# Tuning an antibody Fv against brine shrimp eIF4E

The starting design is an antibody Fv that sits across a mostly helical face of eukaryotic translation initiation factor 4E from Artemia franciscana. Every structure and every conclusion about binding here is computed rather than measured.

Target: MQTEGLMIQNMNNTSSESGEGLEGPHLPTSDELKQWTFYMRDATGQRGNWDKTLQEIHSFDTVKGFWELLYHMAKPSQIKQNPRTKEAKNISIFRKGISPRWEDPANSNGGRFEMNISADKLGSSLEIDKLWEDLILLMIGENFGELNEKIHGVDLAIRRREYRLSLWVGECDEQAKSLMIEKIKSISDVEIRFENHTW

Starting design: VH: QVQLQESGPGLVKPSQTLSLTCSFSGFSLSTSFMIVGWIRQPSGKGLEWLAHIIPLDYKVYNPSLKSRLTISKDTSKNQVSLKITSVTAADTAVYFCARSRHMVAGDQDWGQGTLVTVSS VL: DIQMTQSTSSLSASVGDRVTITCRASQDINNRLSWYQQKPGKAVKLLIYYASNLQSGVPSRFSGSGSGTDYTLTISSLQQEDFATYFCLQSSSLQWTFGQGTKLEIK

Co-folded model of the target and the binder:
């Protein structure tokens, strides 16, 4: 189950049937996306108030907007950790209306597909940067077919010795989970575990 | 291993459209998120970036040439193409295609290049 | 537009020399810089990406350094096969820019 339509739907056919011969110069192929929001969390030095550590940074709804955001962000491998603390820094991109919190009603009955990547290995820096970007591309490019509406966001926890990359999803049965895992495996061989957000 | 191969017409007359194709082996455009682009080098001169196509079919063009350039992707053929309209002698160059796996790392693999001469 | 400047267009050196080639960006490019080697009749070859990461298969005598706007390619002990033209590329924006190249010639 994949969004072959999205890779093909950029065939520029969605909106302009009326007035097609009346529109002026050629316009670029539509680059519209659903709306997504970038968040950052820095819990360094904060205790007991997880909500205050989360910052909504920027929203986008175009492919151009996404790439401009991504080009200005520090890459996962460039985000420094204080080696003396256990607190993670998080970056995430979530569907409009859903926050990167278990307590959000959209997330409370769902779960996440989790991948752990060691931060200590040579070469792993570029691997996490690519995997982070590719997972976001699967999500915002709607590569899960009819399951796209169950995809809520991508979260990356940056810790001292590991990266924890997660795809957050709503409620789904075992068949849906299996299809989602198959799609994630198309971009990486990293082991995938599913974790419920049972409240 | 990853390989890129350019093919083009060799000789093009002024005012015509130059069409170039880059064929890939060792990876698939349909299952991989890649940046694929075109660069040219006139004889004895530096490298000039022309265009690239980024995942989600986003196309970026050199502003000085934008009105004449069209980049496109055909995933079923595992190919990327470039068209340059209204060519002149200034478009005589070796044309390269290149691809990157990582968006900002600059880790490009290049084709060998194909010479295109614009002459009457 | 981000402009990339390689102030030296040609450099003469002997086998065994330590050679440095510089590249300056018109603005901070946050290490999104790569170095390429070009020889006549050969494919353009990636040497260094992300400012300092050595590409697989490239000899360890090549290294990259720098940050912000100023970047350097170093060849610690020049070999006969290293005589070539060297280009930098910035990839920090959607519109990529090459330096004009530095030709390394045998003295």
């Amino acid at each position: 189950m994949q969004t072959e339509g999205l890779m093909i739907q950029n065939m520029n056919n969605t909106s302009s049937e009326s007035g097609e011969g009346l529109e002026g110069p050629h316009l670029p192929t539509s680059d519209e996306l659903k709306q997504w929001t970038f968040y950052m969390r820095d819990a360094t030095g904060q205790r007991g108030n997880w909500d205050k550590t989360l910052q909504e940074i920027h929203s986008f709804d175009t492919v151009k907007g996404f790439w401009e955001l991504l080009y200005h962000m520090a890459k996962p491998s460039q985000i420094k950790q204080n080696p003396r603390t256990k607190e993670a820094k998080n970056i995430s991109i979530f569907r409009k209306g859903i926050s990167p919190r278990w307590e959000d009603p959209a997330n409370s009955n769902g779960g996440r597909f989790e991948m752990n990547i060691s931060a200590d290995k040579l070469g792993s820096s570029l691997e996490i940067d690519k995997l982070w970007e590719d997972l976001i591309l699967l999500m915002i490019g709607e590569n899960f077919g009819e399951l796209n509406e169950k995809i809520h966001g991508v979260d990356l926890a940056i810790r001292r010795r590991e990266y924890r990359l997660s795809l957050w999803v709503g409620e789904c049965d075992e068949q849906a989970k299996s299809l989602m895992i198959e799609k994630i495996k198309s971009i990486s061989d990293v082991e995938i575990r599913f974790e419920n957000h049972t409240w | 291993q990853v390989q890129l191969q350019e093919s083009g017409p060799g000789l093009v007359k002024p005012s015509q459209t130059l069409s170039l194709t880059c064929s890939f082996s060792g990876f698939s455009l349909s299952t991989s998120f890649m940046i694929v682009g075109w660069i040219r080098q006139p004889s004895g001169k530096g490298l000039e970036w022309l265009a690239h196509i980024i995942p989600l079919d986003y196309k970026v063009y050199n502003p000085s040439l934008k009105s004449r350039l069209t980049i496109s992707k055909d995933t079923s053929k595992n190919q990327v193409s470039l068209k340059i309209t209204s060519v002149t002698a200034a478009d005589t160059a070796v044309y390269f295609c290149a691809r990157s796996r990582h968006m900002v790392a600059g880790d490009q693999d290049w084709g060998q290049g194909t010479l295109v001469t614009v002459s009457s | 537009d981000i402009q990339m400047t390689q102030s030296t267009s040609s450099l003469s050196a002997s086998v065994g020399d330590r050679v440095t080639i510089t590249c300056r960006a018109s603005q901070d490019i946050n290490n999104r810089l790569s170095w390429y080697q070009q020889k006549p009749g050969k494919a353009v070859k990636l040497l260094i990406y992300y400012a300092s990461n050595l590409q697989s298969g490239v000899p360890s005598r090549f290294s990259g350094s720098g940050s912000g706007t100023d970047y350097t390619l170093t060849i610690s002990s020049l070999q006969q096969e290293d005589f070539a033209t060297y280009f930098c590329l910035q990839s920090s924006s959607l519109q990529w820019t090459f330096g004009q190249g530095t030709k390394l010639e045998i003295k």

Numbering runs sequentially along each chain, with no antibody numbering scheme. Binder residues are marked HC (heavy chain) or LC (light chain), and unmarked ones belong to the target.

HC Phe33 and the CDR-H2 loop cover a hydrophobic patch that includes Val63, Trp67, Leu137, Leu138 and Ile140. CDR-H3 runs between Lys130 and Tyr71, while the light chain reaches Tyr71, Met73, Gln78 and Leu126.

## Step 1: HC 56

The first replacement is HC leucine 56 to arginine. The leucine nestles against Val63, Leu137 and Ile140.

The modelled interaction gets much weaker, and no reliable pose emerges. A long, charged side chain probably cannot settle among these aliphatic groups.

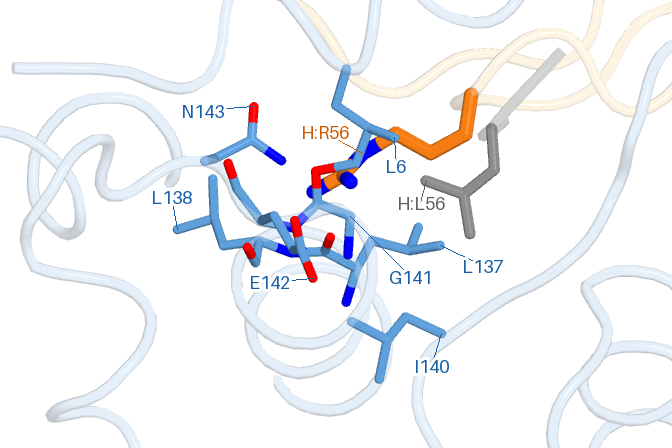
HC leucine 56 to arginine, overlaid on the earlier pose near Leu137 and Ile140, with the old side chain gray, the new one orange and target residues blue. These views use one predicted model apiece and draw its polar contacts as dashes; the text goes by what most predictions agree on, which may be fewer bonds.

## Step 2: HC 102 and 106

HC histidine 102 to asparagine comes with HC glycine 106 to asparagine. The histidine rests on Lys130, and the glycine has no lasting contact.

This pair scores far below the starting design, still the running best. With no dependable pose to inspect, either lost packing or an altered CDR-H3 shape could be responsible.

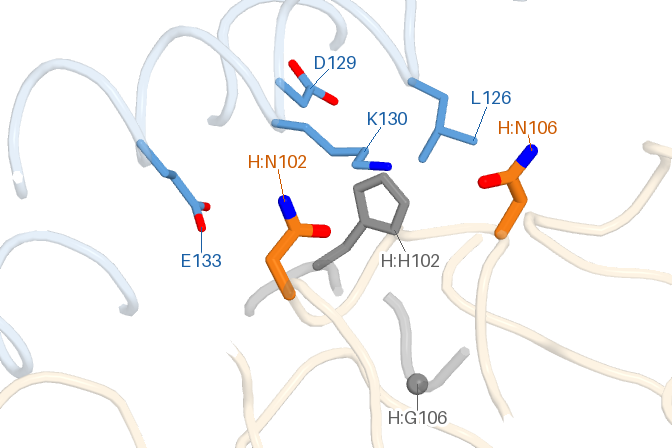
HC histidine 102 and glycine 106, each to asparagine, shown with Asp129, Lys130 and Glu133.

## Step 3: HC 33 and 102, LC 32

Here we try HC phenylalanine 33 to proline, HC histidine 102 to valine and LC arginine 32 to asparagine. HC Phe33 covers Asp134, Leu137, Leu138 and Ile187, and its backbone hydrogen-bonds to Lys130. HC His102 touches Lys130, while LC Arg32 bonds to the Met73 backbone near the like-charged Lys75.

The result is a much weaker modelled interaction and an uncertain pose. Proline removes an aromatic ring and constrains the backbone, making it a plausible culprit, though not an isolated one.

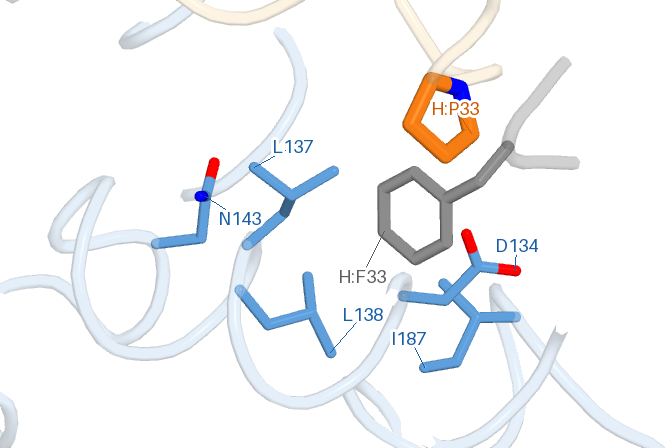
HC phenylalanine 33 to proline, beside Asp134, Leu137, Leu138 and Ile187.

## Step 4: HC 54 and 103, LC 95

The replacements are HC isoleucine 54 to phenylalanine, HC methionine 103 to valine and LC glutamine 95 to leucine. HC Ile54 leans on Trp67. HC Met103 lies against Trp67 and Tyr71, with a backbone hydrogen bond to the latter, and LC Gln95 has no steady partner.

The modelled interaction gets stronger, and all three carry into the new running best. HC Phe54 stays on Trp67, HC Val103 keeps its packing without the hydrogen bond, and LC Leu95 remains out of contact. As the pose shifts, LC Tyr50 switches its hydrogen bond from Gln78 to Asp129. Phenylalanine may fit the tryptophan better, but the credit belongs to the set.

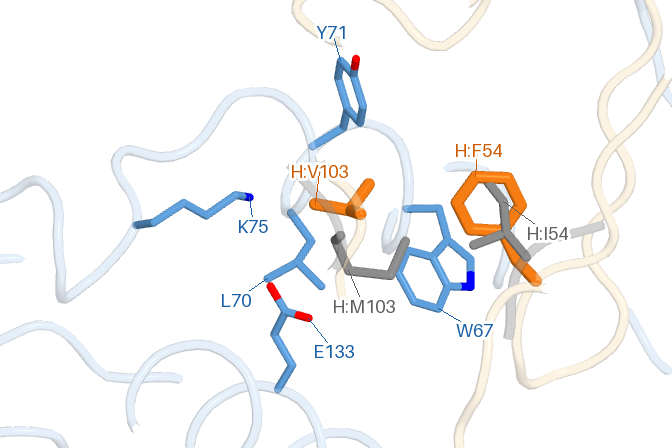
HC methionine 103 to valine and isoleucine 54 to phenylalanine, with Trp67 and Tyr71.

## Step 5: LC 95

Next is LC leucine 95 to valine, at a position with no persistent target contact.

The variant scores about level with the running best, which keeps its leucine. The pose moves, but valine finds no steady partner either, so the size of this side chain seems to matter little.

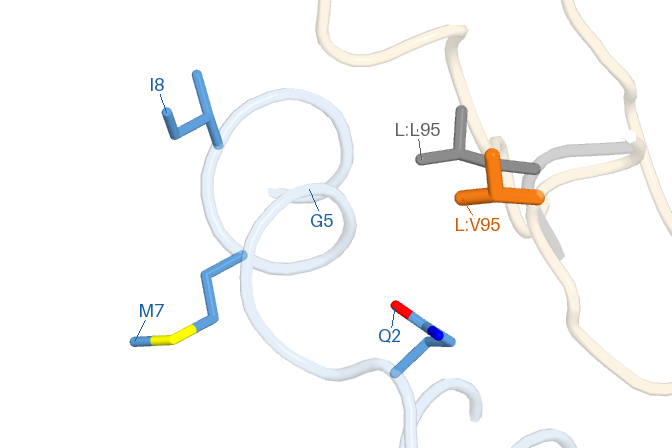
LC leucine 95 to valine, with Gln2, Gly5, Met7 and Ile8.

## Step 6: HC 58

This step changes HC tyrosine 58 to histidine. The tyrosine spans Val63, Lys64 and Trp67.

The modelled interaction weakens sharply, leaving no trustworthy pose. Histidine's smaller, more polar ring is probably a poor cover for this largely nonpolar surface.

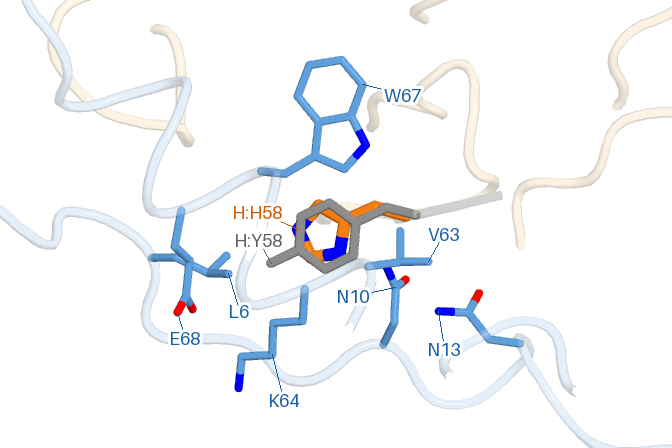
HC tyrosine 58 to histidine, overlaid on the earlier pose beside Val63, Lys64 and Trp67.

## Step 7: LC 27, 49 and 96

The light chain takes glutamine 27 to tyrosine, tyrosine 49 to alanine and tryptophan 96 to tyrosine. LC Gln27 has no stable contact, and LC Trp96 only grazes Tyr71. LC Tyr49, a framework residue, rests on Leu126 and hydrogen-bonds to Ser124 and the Ser125 backbone.

Together they score far below the running best. LC Ala49 loses hold of the target, and the shifted pose breaks the bond from LC Tyr50 to Asp129. The other two positions make no new contacts, so the missing LC Tyr49 is the likeliest cause, although LC Trp96 could also support the pairing of the chains.

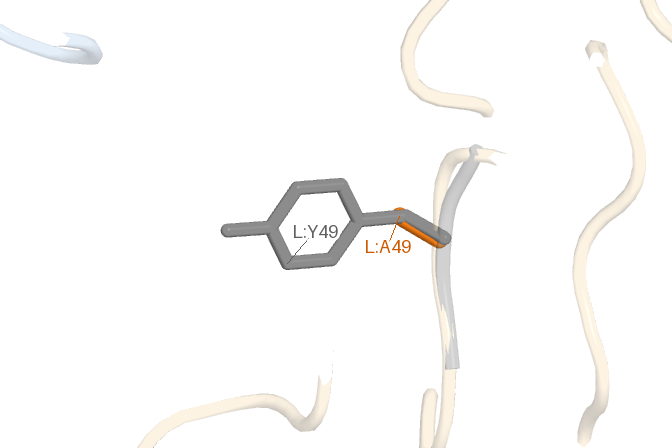
LC tyrosine 49 to alanine, with the old binder overlaid on the new pose and no target residue near enough to draw.

## Step 8: HC 103

Now comes HC valine 103 to threonine. The valine sits against Trp67 and Tyr71.

Threonine makes the modelled interaction stronger and joins the running best. It keeps both aromatic contacts, hydrogen-bonds to Lys75, and engages Glu133 through packing and through side-chain and backbone hydrogen bonds. The pose shifts, and LC Arg32 lets go of the Met73 backbone.

Threonine is shaped much like valine, with a hydroxyl in place of one methyl. That appears to suit a spot where aromatic rings meet charged groups.

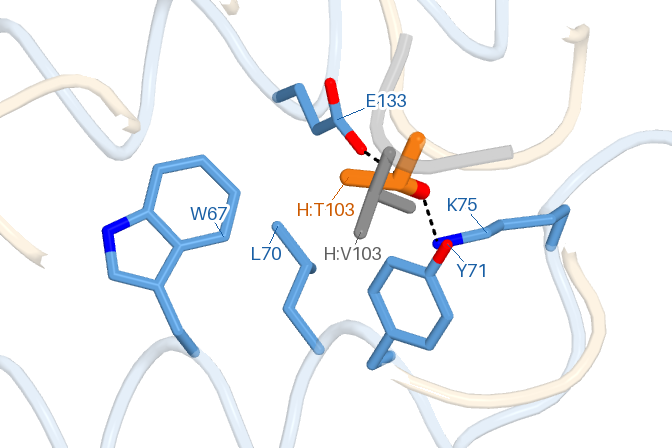
HC valine 103 to threonine, with the old binder overlaid on the new pose near Trp67, Tyr71, Lys75 and Glu133.

## Step 9: HC 106 and LC 94

HC glycine 106 to aspartate is paired with LC leucine 94 to methionine. The glycine has no regular partner, and the leucine touches Tyr71.

The pair scores above the running best, and both are kept. HC Asp106 forms a salt bridge with Lys130, while LC Met94 reaches Trp67 and Glu68 as well as Tyr71. In the adjusted pose, HC His102 leaves Leu126 for Glu133 and Asp134, hydrogen-bonding to the latter. Charge pairing and methionine's flexible reach could each help, but their shares are unknown.

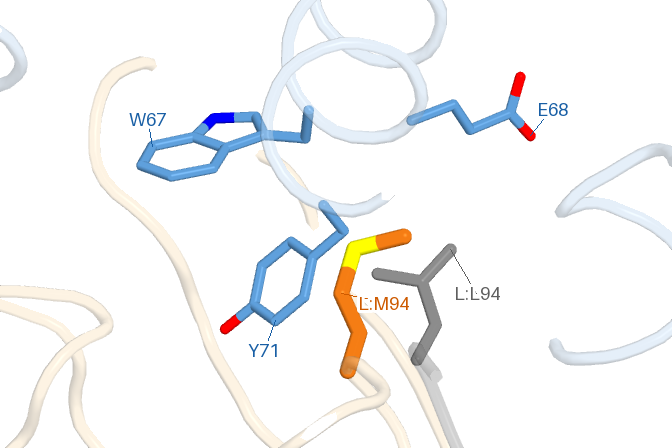
LC leucine 94 to methionine, beside Trp67, Glu68 and Tyr71.

## Step 10: HC 56, 58 and 102

The heavy chain receives leucine 56 to phenylalanine, tyrosine 58 to phenylalanine and histidine 102 to alanine. HC Leu56 contacts Val63, Leu137, Ile140 and Gly141, and HC Tyr58 lies on Val63, Lys64 and Trp67. HC His102 touches Lys130 and Glu133 and bonds to Asp134.

The modelled interaction gets weaker. The Fv adopts a different pose, with both phenylalanines near Met40 and Ile79 and HC Ala102 on Ile57. Changing several anchors at once probably makes the original site less attractive.

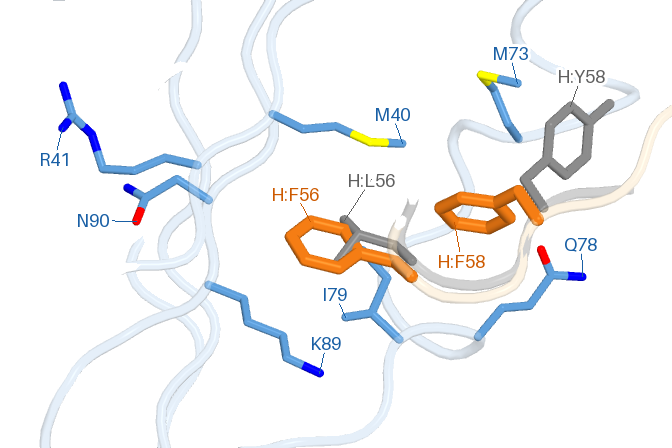
HC leucine 56 and tyrosine 58, each to phenylalanine, with the old binder overlaid on the new pose near Met40, Met73 and Ile79.

## Step 11: HC 59 and LC 50

This step combines HC lysine 59 to threonine with LC tyrosine 50 to arginine. The lysine has no steady contact, and the tyrosine just brushes Lys75, Leu126 and Asp129.

The variant lands far below the running best. Yet LC Arg50 forms a salt bridge with Asp129, HC Asp107 gains one with Lys130, and HC Thr59 stays clear of the target. LC Arg32 trades Gln78 for the Tyr71 backbone. These contacts do not explain the drop, a reminder that extra salt bridges guarantee nothing.

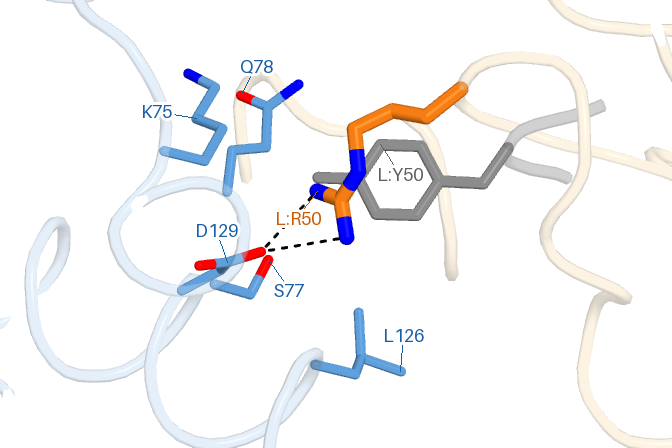
LC tyrosine 50 to arginine, with Lys75, Gln78, Leu126 and Asp129.

## Step 12: HC 56, 58 and 103

The replacements are HC leucine 56 to phenylalanine, HC tyrosine 58 to leucine and HC threonine 103 to glycine. The first two positions cover the patch around Val63, Trp67 and Leu137. The threonine touches Tyr71 and bonds to Lys75 and Glu133.

A large weakening of the modelled interaction follows. HC Phe56 and HC Leu58 retain their predecessors' partners, but HC Gly103 hardly reaches Tyr71 and makes none of the hydrogen bonds. HC Pro55 also loses its bond to Trp67 and its contact with Leu137. Removing the threonine likely hurts, and the CDR-H2 changes may add to it.

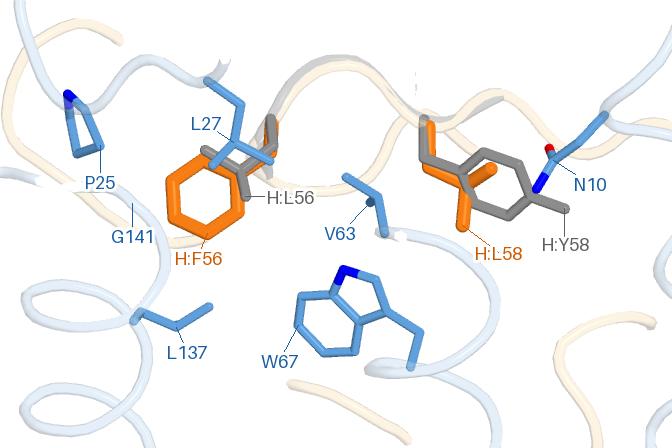
HC leucine 56 to phenylalanine and tyrosine 58 to leucine, with the old binder overlaid on the new pose near Val63, Trp67 and Leu137.

## Step 13: HC 55

Here the replacement is HC proline 55 to valine. The proline fits against Trp67 and Leu137, with a backbone hydrogen bond to Trp67.

Valine scores below the running best. It preserves those contacts, but in the shifted pose HC Tyr58 loses Val63, LC Met94 loses Trp67 and LC Arg32 loses Gln78. Proline's rigidity may hold the loop in a shape that seats the rest of the Fv.

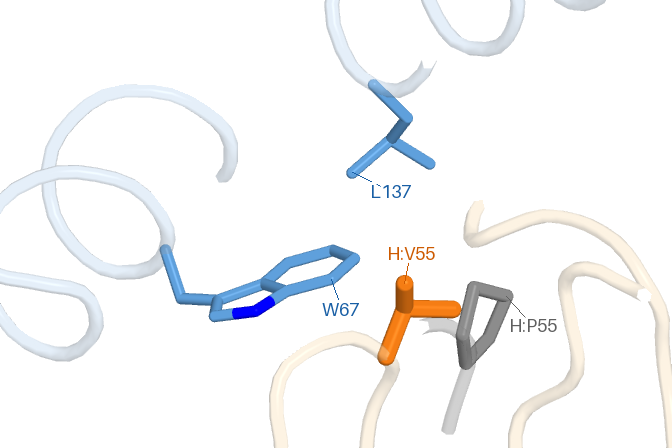
HC proline 55 to valine, beside Trp67 and Leu137.

## Step 14: HC 33 and 102

HC phenylalanine 33 to histidine accompanies HC histidine 102 to phenylalanine. HC Phe33 rests on Leu137 and Leu138, while HC His102 contacts Lys130 and Glu133 and bonds to Asp134.

With the rings exchanged, the modelled interaction is weaker. HC His33 keeps the leucines and bonds to Asp134, and HC Phe102 moves onto Trp67, Leu70 and Tyr71. HC Arg101 gains a salt bridge with Glu133, but HC Thr103 loses Tyr71, Lys75 and its backbone bond to Glu133. The new phenylalanine may be crowding out the threonine.

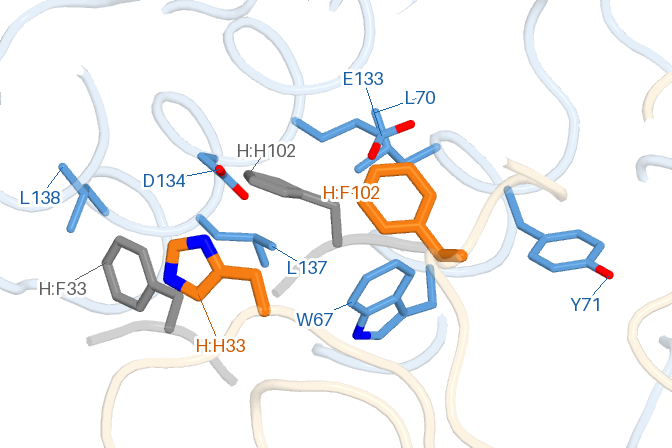
HC phenylalanine 33 to histidine and histidine 102 to phenylalanine, with Trp67, Tyr71, Asp134 and Leu137.

## Step 15: HC 33 and 58, LC 94

This step tries HC phenylalanine 33 to proline, HC tyrosine 58 to phenylalanine and LC methionine 94 to leucine. HC Phe33 covers Leu137 and Leu138, HC Tyr58 covers Val63, Lys64 and Trp67, and LC Met94 meets Trp67, Glu68 and Tyr71.

The combination scores far below the running best and docks differently. HC Pro33 merely skims Gln55, HC Phe58 moves to Met40, Met73, Ala74 and Ile79, and LC Leu94 settles around Glu68 and His72. Since leucine served at LC 94 in earlier designs, the heavy-chain replacements look more suspect.

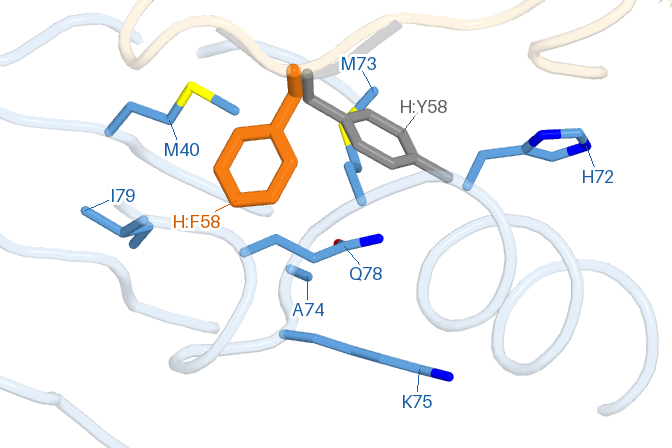
HC tyrosine 58 to phenylalanine, with the old binder overlaid on the new pose near Met40, Met73 and Ile79.

## What the predictions favor

The best design overall comes from step 9 and carries HC Phe54, Thr103 and Asp106 with LC Met94 and Leu95. It scores far above the start, and its predicted interface is confident.

Final design: VH: QVQLQESGPGLVKPSQTLSLTCSFSGFSLSTSFMIVGWIRQPSGKGLEWLAHIFPLDYKVYNPSLKSRLTISKDTSKNQVSLKITSVTAADTAVYFCARSRHTVADDQDWGQGTLVTVSS VL: DIQMTQSTSSLSASVGDRVTITCRASQDINNRLSWYQQKPGKAVKLLIYYASNLQSGVPSRFSGSGSGTDYTLTISSLQQEDFATYFCLQSSSMLWTFGQGTKLEIK

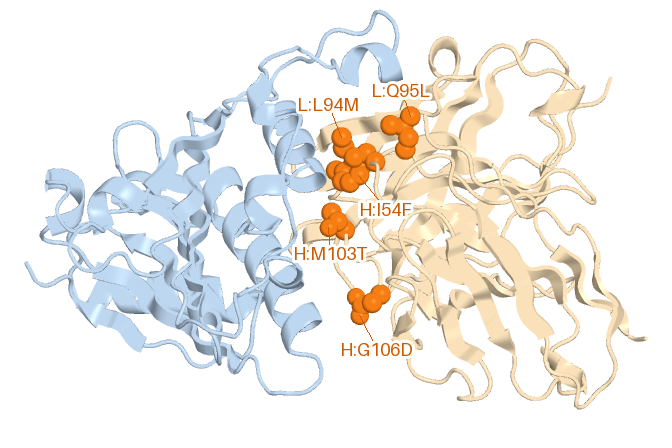
The whole final complex, with the target pale blue, the binder pale orange and side chains that differ from the start as orange spheres.

The predictions favor nonpolar cover for the patch around Trp67 and Leu137: aromatic rings at HC 33, 54 and 58, a rigid proline at HC 55 and leucine at HC 56. LC Met94 extends that cover across Trp67 and Tyr71, and LC Tyr49 rests on Leu126.

The charged edge appears to want matched polar groups. The clearest case is threonine at HC 103, bonding to Lys75 and Glu133. Histidine at HC 102 for Asp134 and aspartate at HC 106 for Lys130 fit the pattern, though neither position is tested alone.

The predictions argue against arginine at HC 56, histidine at HC 58 and valine at HC 55. On the evidence of combined replacements only, they also discourage proline at HC 33, glycine at HC 103, alanine at LC 49 and arginine at LC 50.